The target was bacterial 6-carboxy-5,6,7,8-tetrahydropterin synthase: MYEVIITQPFVAAHRLKLYDGEWEPLHGHNWKVEVRLAGKDLDRIEVLIDFLEVKKELQAFLKEIDYTYLNENLKLEGRNPSAEVVAHWLFQNMKGKIQHPVARVTKVTVWETDDCAASYAEA

The starting design was an 84-residue minibinder: GKKKLKAAIKKFKKMAKKAYKDRKSFSKSELESALKKVIKEFEKNGYKKAAKEAKHVYKQLLKNNPEVNAVLAYALYEILKEYV

A model of the two together, with the target as the first chain:
Amino acid sequence: MYEVIITQPFVAAHRLKLYDGEWEPLHGHNWKVEVRLAGKDLDRIEVLIDFLEVKKELQAFLKEIDYTYLNENLKLEGRNPSAEVVAHWLFQNMKGKIQHPVARVTKVTVWETDDCAASYAEA
Amino acid sequence: GKKKLKAAIKKFKKMAKKAYKDRKSFSKSELESALKKVIKEFEKNGYKKAAKEAKHVYKQLLKNNPEVNAVLAYALYEILKEYV
């Protein structure tokens, strides 16, 4: 199986409501999003899916959260704006947008920092 | 009392709007100055939670690049405006 990986950054601020109902302190990050697509076949020029096509669609969704305070971003529908929630939101949108005969979105990973990330995946 | 707090928040709003526009080159010193003023006035007027949030942002200034500081300024204003 072949896999294609695209990464794009975005900038946003957030804070999580904790188990006791109190807010953690406000933080901002240079977030990085990684999208993985997979498929079994290549096209007539030996490509699974065009990087630029995937990148364009990812950039469009990232524009909706880039430079926002995620807690008040209506696209997240009032969910606690964890990296997991952002990954799930991006996965569902990318899955719904990418209509390709072979390639499928399999995983979205969202990096809050260089060493901390969360993912959402479907087989 | 509250006149100076409202003035500090109004200046912070103006700074946050500028930060959004010029976010790649946003000044740490401008954010620091605006934060010092709002922290002082929130403390004077008994708004301990607001002051704490602003102090937390203040402590992180040197760690952040201009774009992160700019989005933090915007986000902090969205939190602080609820106190006034």

The binder's helix 4 lay across target strand residues Val11 to Ala13 and His27 to His29, and reached the target's loops at Arg15, Leu26 and Tyr67 to Tyr69. Helix 3 met target Arg15 and Pro25 to His27, while binder Asn65, in the following loop, hydrogen-bonded to target Asn30. Binder Tyr20 and Arg23 rested against target Tyr67.

All structures were computer-generated, and the binding effects were predicted from them rather than measured. Each trial mutated the incumbent, the best binder so far.

## Trial 1: Positions 23, 65 and 74

The binder with Arg23→Lys, Asn65→Tyr and Tyr74→Trp was expected to bind less avidly than the starting design, which stayed the incumbent. Lys23 still lay against target Tyr67, but Tyr65 only grazed target Asn30, and Trp74 lost the packing on target Tyr69. Binder Glu53 also lost its salt bridge to target Arg15. No single mutation could be blamed.

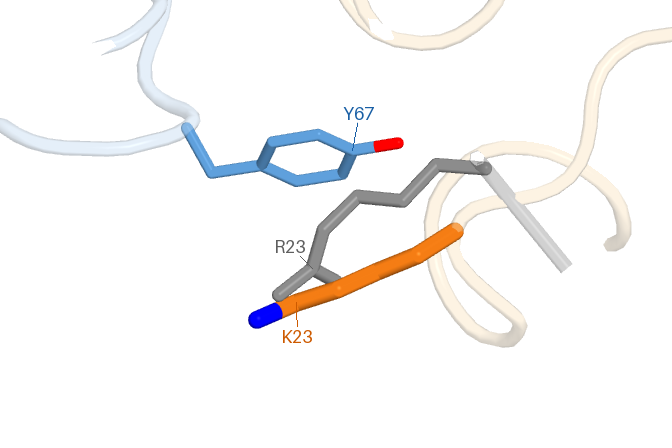
Arg23→Lys beside target Tyr67, with the old side chain gray, the new one orange and the target blue. Each close-up shows one of several predicted models, with close polar atoms joined by dashes; some don't hold up in repeat predictions, and the text doesn't count them.

## Trial 2: Positions 70, 76 and 79

Modelling estimated that Ala70→Tyr, Leu76→Phe and Ile79→Gln greatly diminished binding. The variant could not be placed reliably. Of these helix 4 residues, Ile79 had been the most engaged, against target Arg15, Leu26 and Tyr69. A polar group there, or added bulk at the other positions, may have disturbed the fit.

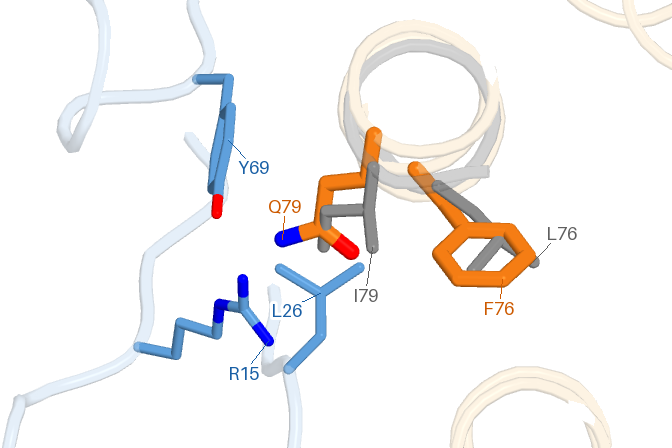
Ile79→Gln and Leu76→Phe, laid onto the earlier design's pose, with target Arg15, Leu26 and Tyr69.

## Trial 3: Position 56

As for the His56→Phe variant, it was predicted to bind about the same. This helix 3 histidine had packed on target Pro25 and hydrogen-bonded to target His27. Phenylalanine lay against both, so nonpolar contact perhaps made up for the missing bond. The incumbent stayed.

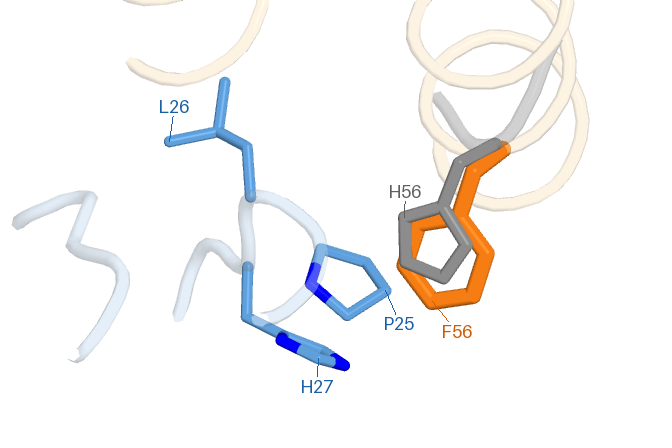
His56→Phe with target Pro25, Leu26 and His27.

## Trial 4: Positions 32, 62 and 66

The takeaway for Glu32→Arg, Leu62→Lys and Pro66→Lys was that predicted binding held steady. These positions, in helices 2, 3 and 4, had no lasting contact with the target before or after, which probably explains why so much added positive charge mattered so little. None was kept.

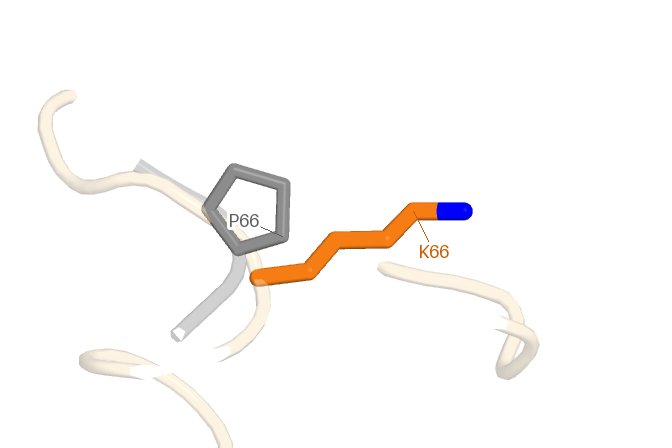
Pro66→Lys, with no target residue near enough to draw.

## Trial 5: Positions 20, 72 and 74

All told, the variant with Tyr20→Ala, Leu72→Glu and Tyr74→Asp was computed to bind more weakly. Removing the binder's rings gave up their contacts with target Tyr67 and Tyr69. Binder Leu72 had covered target Leu26, His27 and Gly28, whereas the glutamate engaged only Gly28, hydrogen-bonding to its backbone. Lost nonpolar surface and a partly buried charge were both plausible costs.

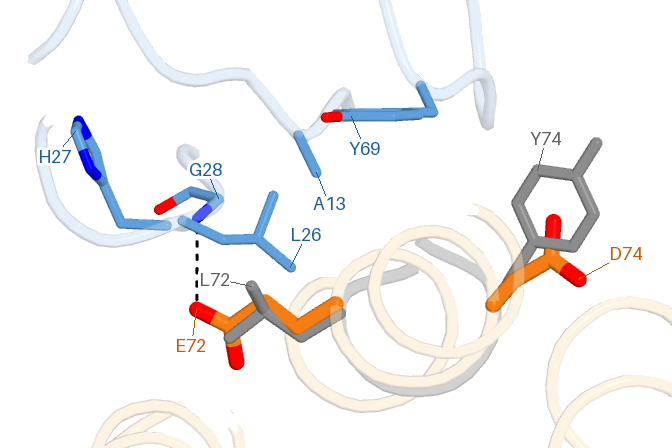
Leu72→Glu and Tyr74→Asp with target Ala13, Leu26, His27, Gly28 and Tyr69.

## Trial 6: Positions 56, 74 and 83

The binder with His56→Phe, Tyr74→Leu and Tyr83→Phe was expected to bind about as avidly as the incumbent, and was not retained. Phe56 again met target Pro25 and His27, and position 83 remained off the interface. Leu74 failed to hold target Tyr69, suggesting that the original tyrosine's contact was dispensable.

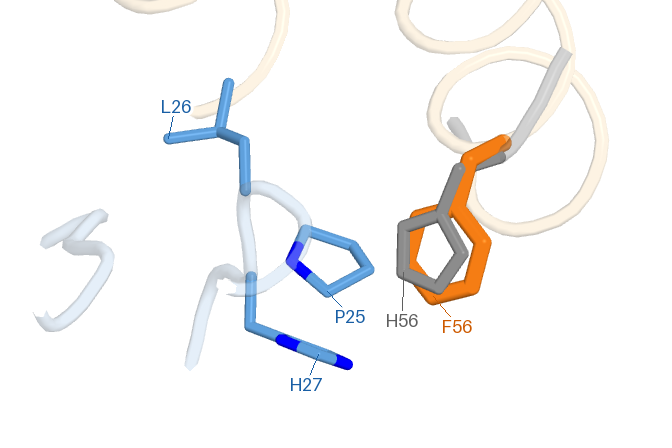
His56→Phe beside target Pro25, Leu26 and His27.

## Trial 7: Positions 56, 65 and 71

Modelling estimated that His56→Val, Asn65→Gln and Val71→Phe sharply diminished binding. No trustworthy complex emerged. Binder Val71, on helix 4, had nestled among target Val11, Ala12, Ala13, Tyr67 and Thr68, where a phenyl ring might not fit. The other mutations replaced hydrogen-bonding residues, however, and could have contributed.

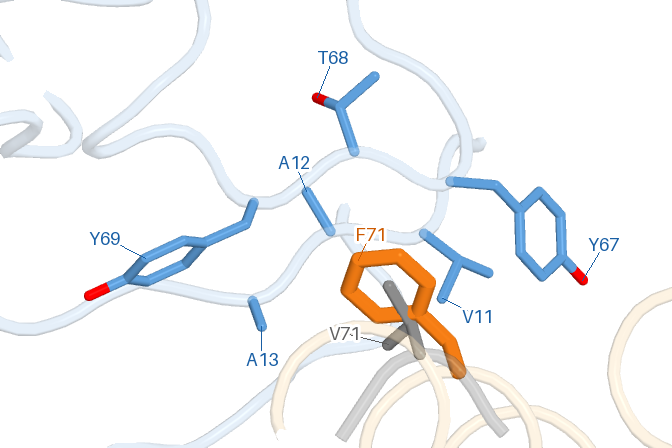
Val71→Phe with target Val11 to Ala13 and Tyr67 to Tyr69.

## Trial 8: Position 71

With Val71→Trp, the story was that the variant was predicted to bind far worse. This mutation alone left the binder without a dependable docking position. Valine had occupied the space between the target's Val11 strand and Tyr67 loop, and I inferred that an indole was too large to let helix 4 settle there.

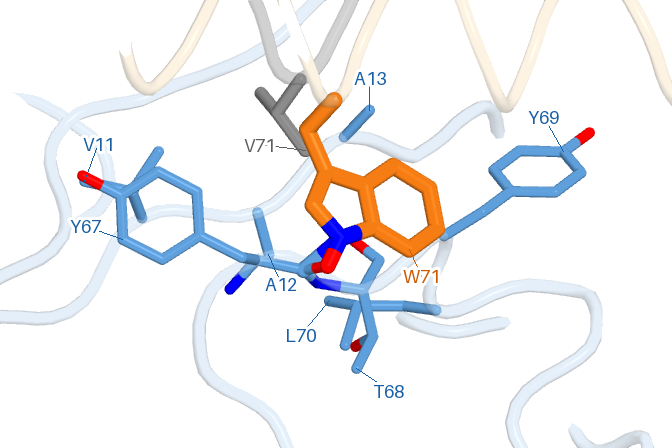
Val71→Trp with target Val11 to Ala13 and Tyr67 to Leu70.

## Trial 9: Position 82

For Glu82→Lys, the upshot was that computed binding held steady. The glutamate, late in helix 4, had made no lasting contact, while the lysine formed a salt bridge with target Glu72. Ion pairs at an interface's edge often gain little over hydration, as may have happened here. The mutation was left behind.

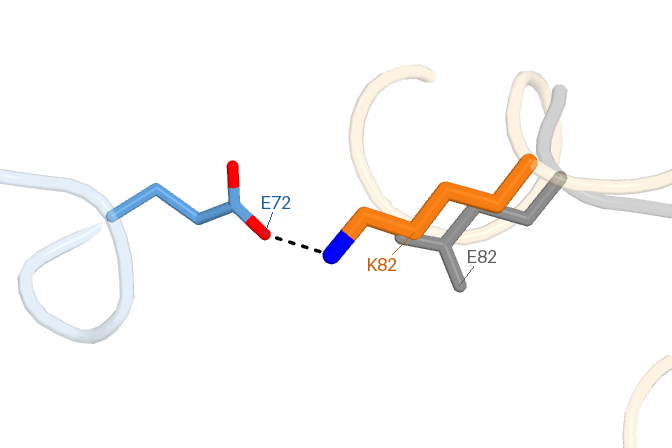
Glu82→Lys with target Glu72.

## Trial 10: Position 53

Overall, the Glu53→Ala variant was predicted to bind much as the incumbent did, and did not replace it. Alanine removed both the salt bridge from helix 3 to target Arg15 and the hydrogen bond to the backbone of target Leu26. Those interactions apparently contributed little on balance.

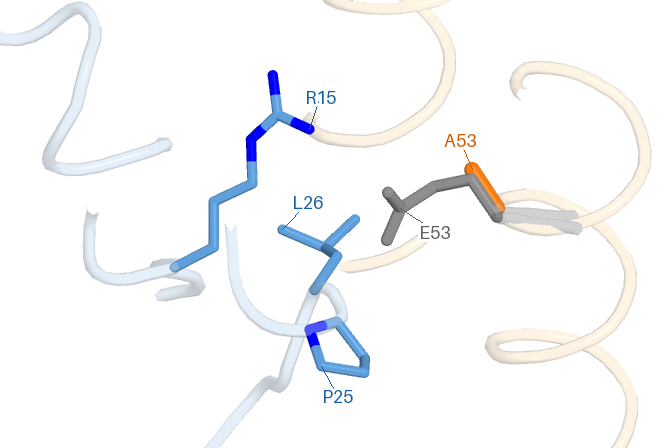
Glu53→Ala with target Arg15, Pro25 and Leu26.

## Trial 11: Position 68

The binder with Val68→Ser was expected to bind far less avidly than the incumbent. Its placement on the target became uncertain. Valine, early in helix 4, had sat on target Gly28 and His29. Glycine leaves a strand's backbone open to close packing, and serine was probably too small and polar to cover it.

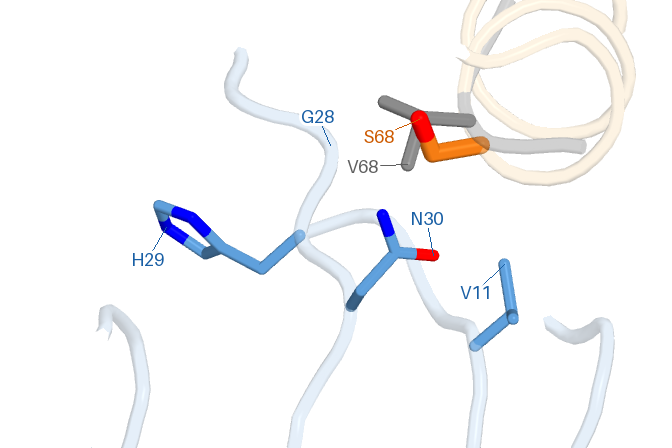
Val68→Ser with target Val11, Gly28, His29 and Asn30.

## Trial 12: Positions 23, 67 and 71

By the model's estimate, Arg23→Tyr, Glu67→Tyr and Val71→Tyr greatly reduced binding. There was no reliable pose to inspect. Binder Arg23 and Glu67 had both touched target Tyr67, so either change could have mattered, although another aromatic at position 71 fitted the crowding suggested by tryptophan.

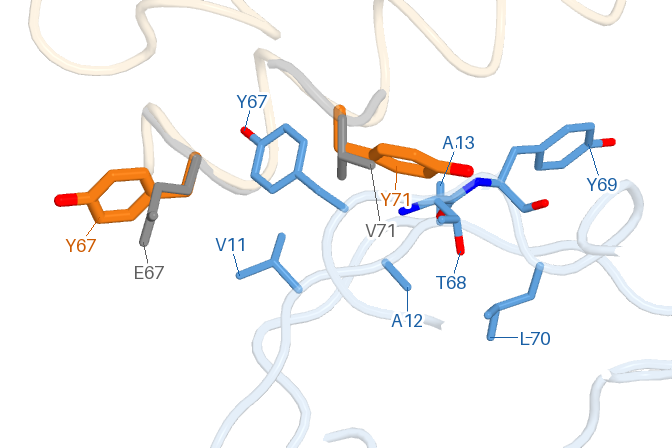
Val71→Tyr and Glu67→Tyr, laid onto the earlier design's pose, with target Val11 to Ala13 and Tyr67 to Leu70.

## Trial 13: Positions 60, 76 and 79

As for the variant with Gln60→Arg, Leu76→Asp and Ile79→Val, it was predicted to bind much worse. It found no convincing orientation. Binder Gln60 and Leu76 had brushed target Leu26, and Ile79 had packed against it. Surrounding that leucine with charges while shortening a nonpolar partner may have been costly, but the effects could not be separated.

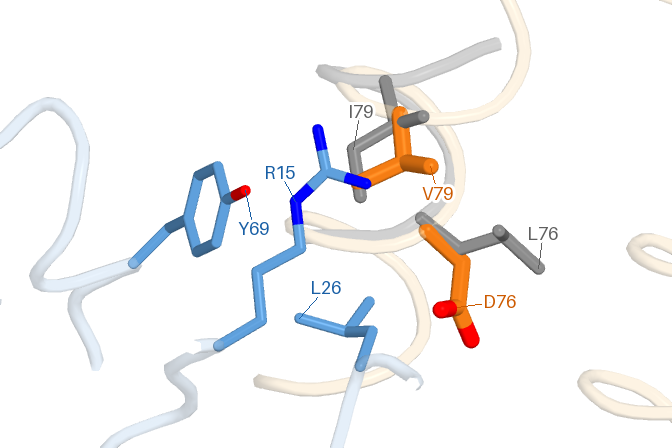
Ile79→Val and Leu76→Asp with target Arg15, Leu26 and Tyr69.

## Trial 14: Positions 23, 53 and 71

The takeaway for Arg23→Tyr, Glu53→Lys and Val71→Ala was that predicted binding deteriorated severely. The complex was too uncertain to yield new contacts. Alanine may have underfilled the valine's niche, lysine may have repelled target Arg15, and tyrosine may have fitted poorly beside target Tyr67.

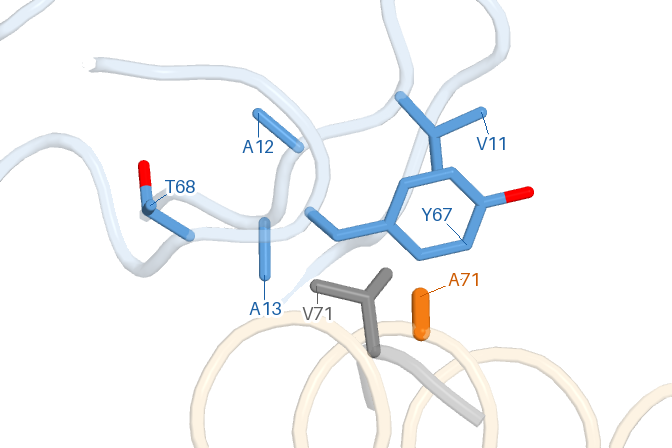
Val71→Ala with target Val11 to Ala13, Tyr67 and Thr68.

## Trial 15: Position 78

All told, the Glu78→Leu variant was computed to bind more strongly, and it became the incumbent. The helix 4 glutamate had packed on target Tyr69 with its negative charge close to target Glu72. Leucine only skimmed those residues, so relief of repulsion seemed a likelier cause than tighter packing. Elsewhere, binder Tyr20 gained hydrogen bonds to target Tyr67, and binder Arg23 a salt bridge to target Asp66, while some helix 4 contacts slipped.

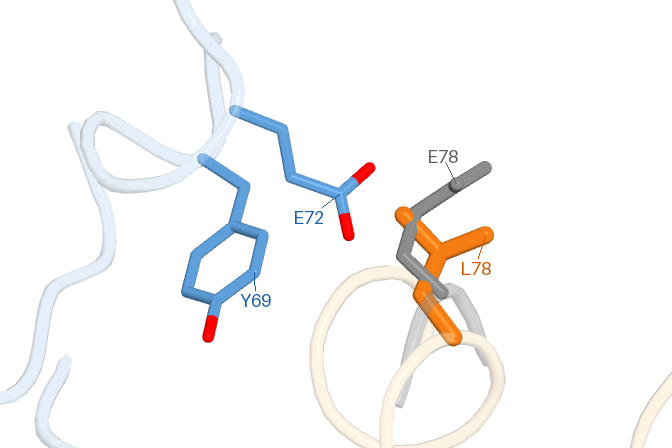
Glu78→Leu with target Tyr69 and Glu72.

## Trial 16: Positions 20, 71 and 79

The binder with Tyr20→Ile, Val71→Thr and Ile79→Gln was expected to bind less avidly than the Leu78 incumbent. Ile20 still touched target Tyr67, without the hydrogen bonds. Thr71, shaped much like valine, stayed in the niche but brought a hydroxyl into it. Gln79 hydrogen-bonded to target Tyr69 and let go of target Arg15 and Leu26. A more polar helix 4 face was one possible explanation.

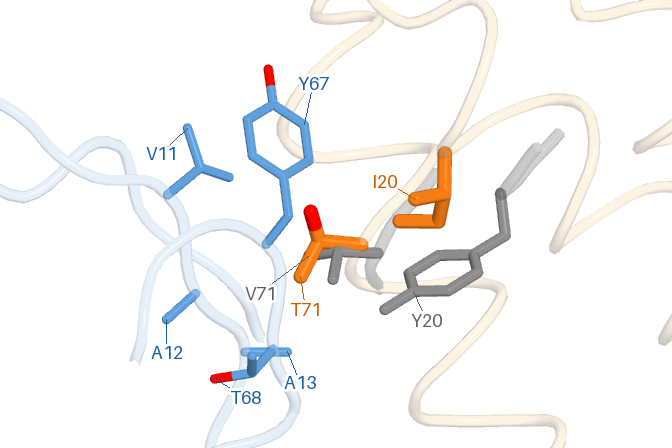
Val71→Thr and Tyr20→Ile with target Val11 to Ala13, Tyr67 and Thr68.

## Trial 17: Position 65

Modelling estimated that Asn65→Asp left binding essentially unchanged. Aspartate preserved the hydrogen bond from the binder's loop to target Asn30, presumably because it offers an acceptor with the same reach. The incumbent kept its asparagine.

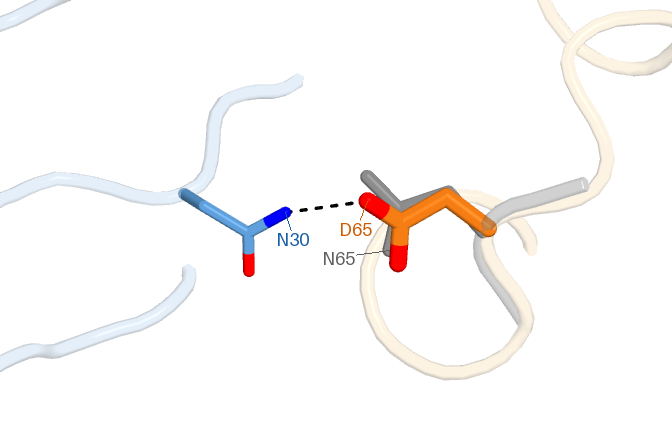
Asn65→Asp with target Asn30.

## Trial 18: Positions 20, 56 and 73

With Tyr20→Met, His56→Phe and Ala73→Gly, the variant was predicted to bind better, and all three mutations were kept. Met20, in helix 1, lay against target Tyr67 without the tyrosine's hydrogen bonds, while binder Glu67 gained packing and a hydrogen bond there. Phe56 covered target Pro25 and His27, and binder Val71 regained target Val11. Position 73 stayed off the interface. His56→Phe alone had been neutral in the starting design, and the contacts did not single out a cause.

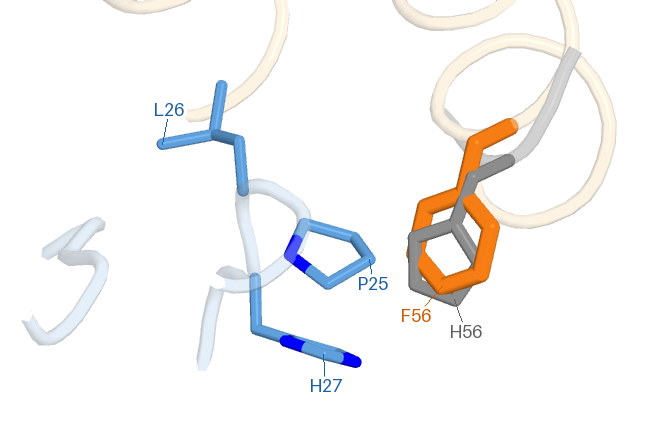
His56→Phe with target Pro25, Leu26 and His27.

## What the target wants

The best design carried Tyr20→Met, His56→Phe, Ala73→Gly and Glu78→Leu. It had a confidently modelled interface and was predicted to bind better than the start.

Its sequence was: GKKKLKAAIKKFKKMAKKAMKDRKSFSKSELESALKKVIKEFEKNGYKKAAKEAKFVYKQLLKNNPEVNAVLGYALYLILKEYV

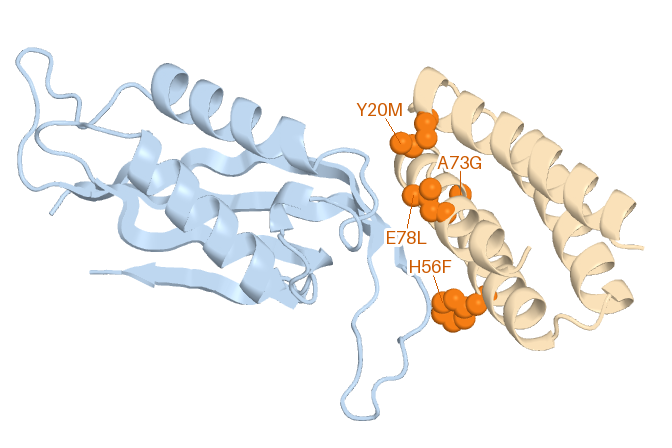
The whole final complex, with the target pale blue, the binder pale orange and side chains that differ from the start as orange spheres.

The predictions favored a closely fitting, nonpolar face on the binder's helix 4. The clearest evidence was for binder Val68, over target Gly28 and His29, and binder Val71, between the target's Val11 strand and Tyr67 loop. Binder Leu72, Ala75 and Ile79 extended that face over target Leu26 and Tyr69, although Ala75 was never varied and the others changed only alongside further mutations. At binder position 78, near target Glu72, uncharged leucine was preferred to glutamate.

The binder's rim appeared more forgiving. Position 20 met target Tyr67 as tyrosine or methionine, position 56 met target Pro25 and His27 as histidine or phenylalanine, and position 65 reached target Asn30 as asparagine or aspartate. Salt bridges from positions 53 and 82 made little predicted difference.

Above all, the predictions argued against aromatic bulk at binder position 71 and a small polar residue at 68. With less certainty, they also disfavored shrinking Val71 or placing polar or charged side chains at binder positions 71, 72, 76 and 79.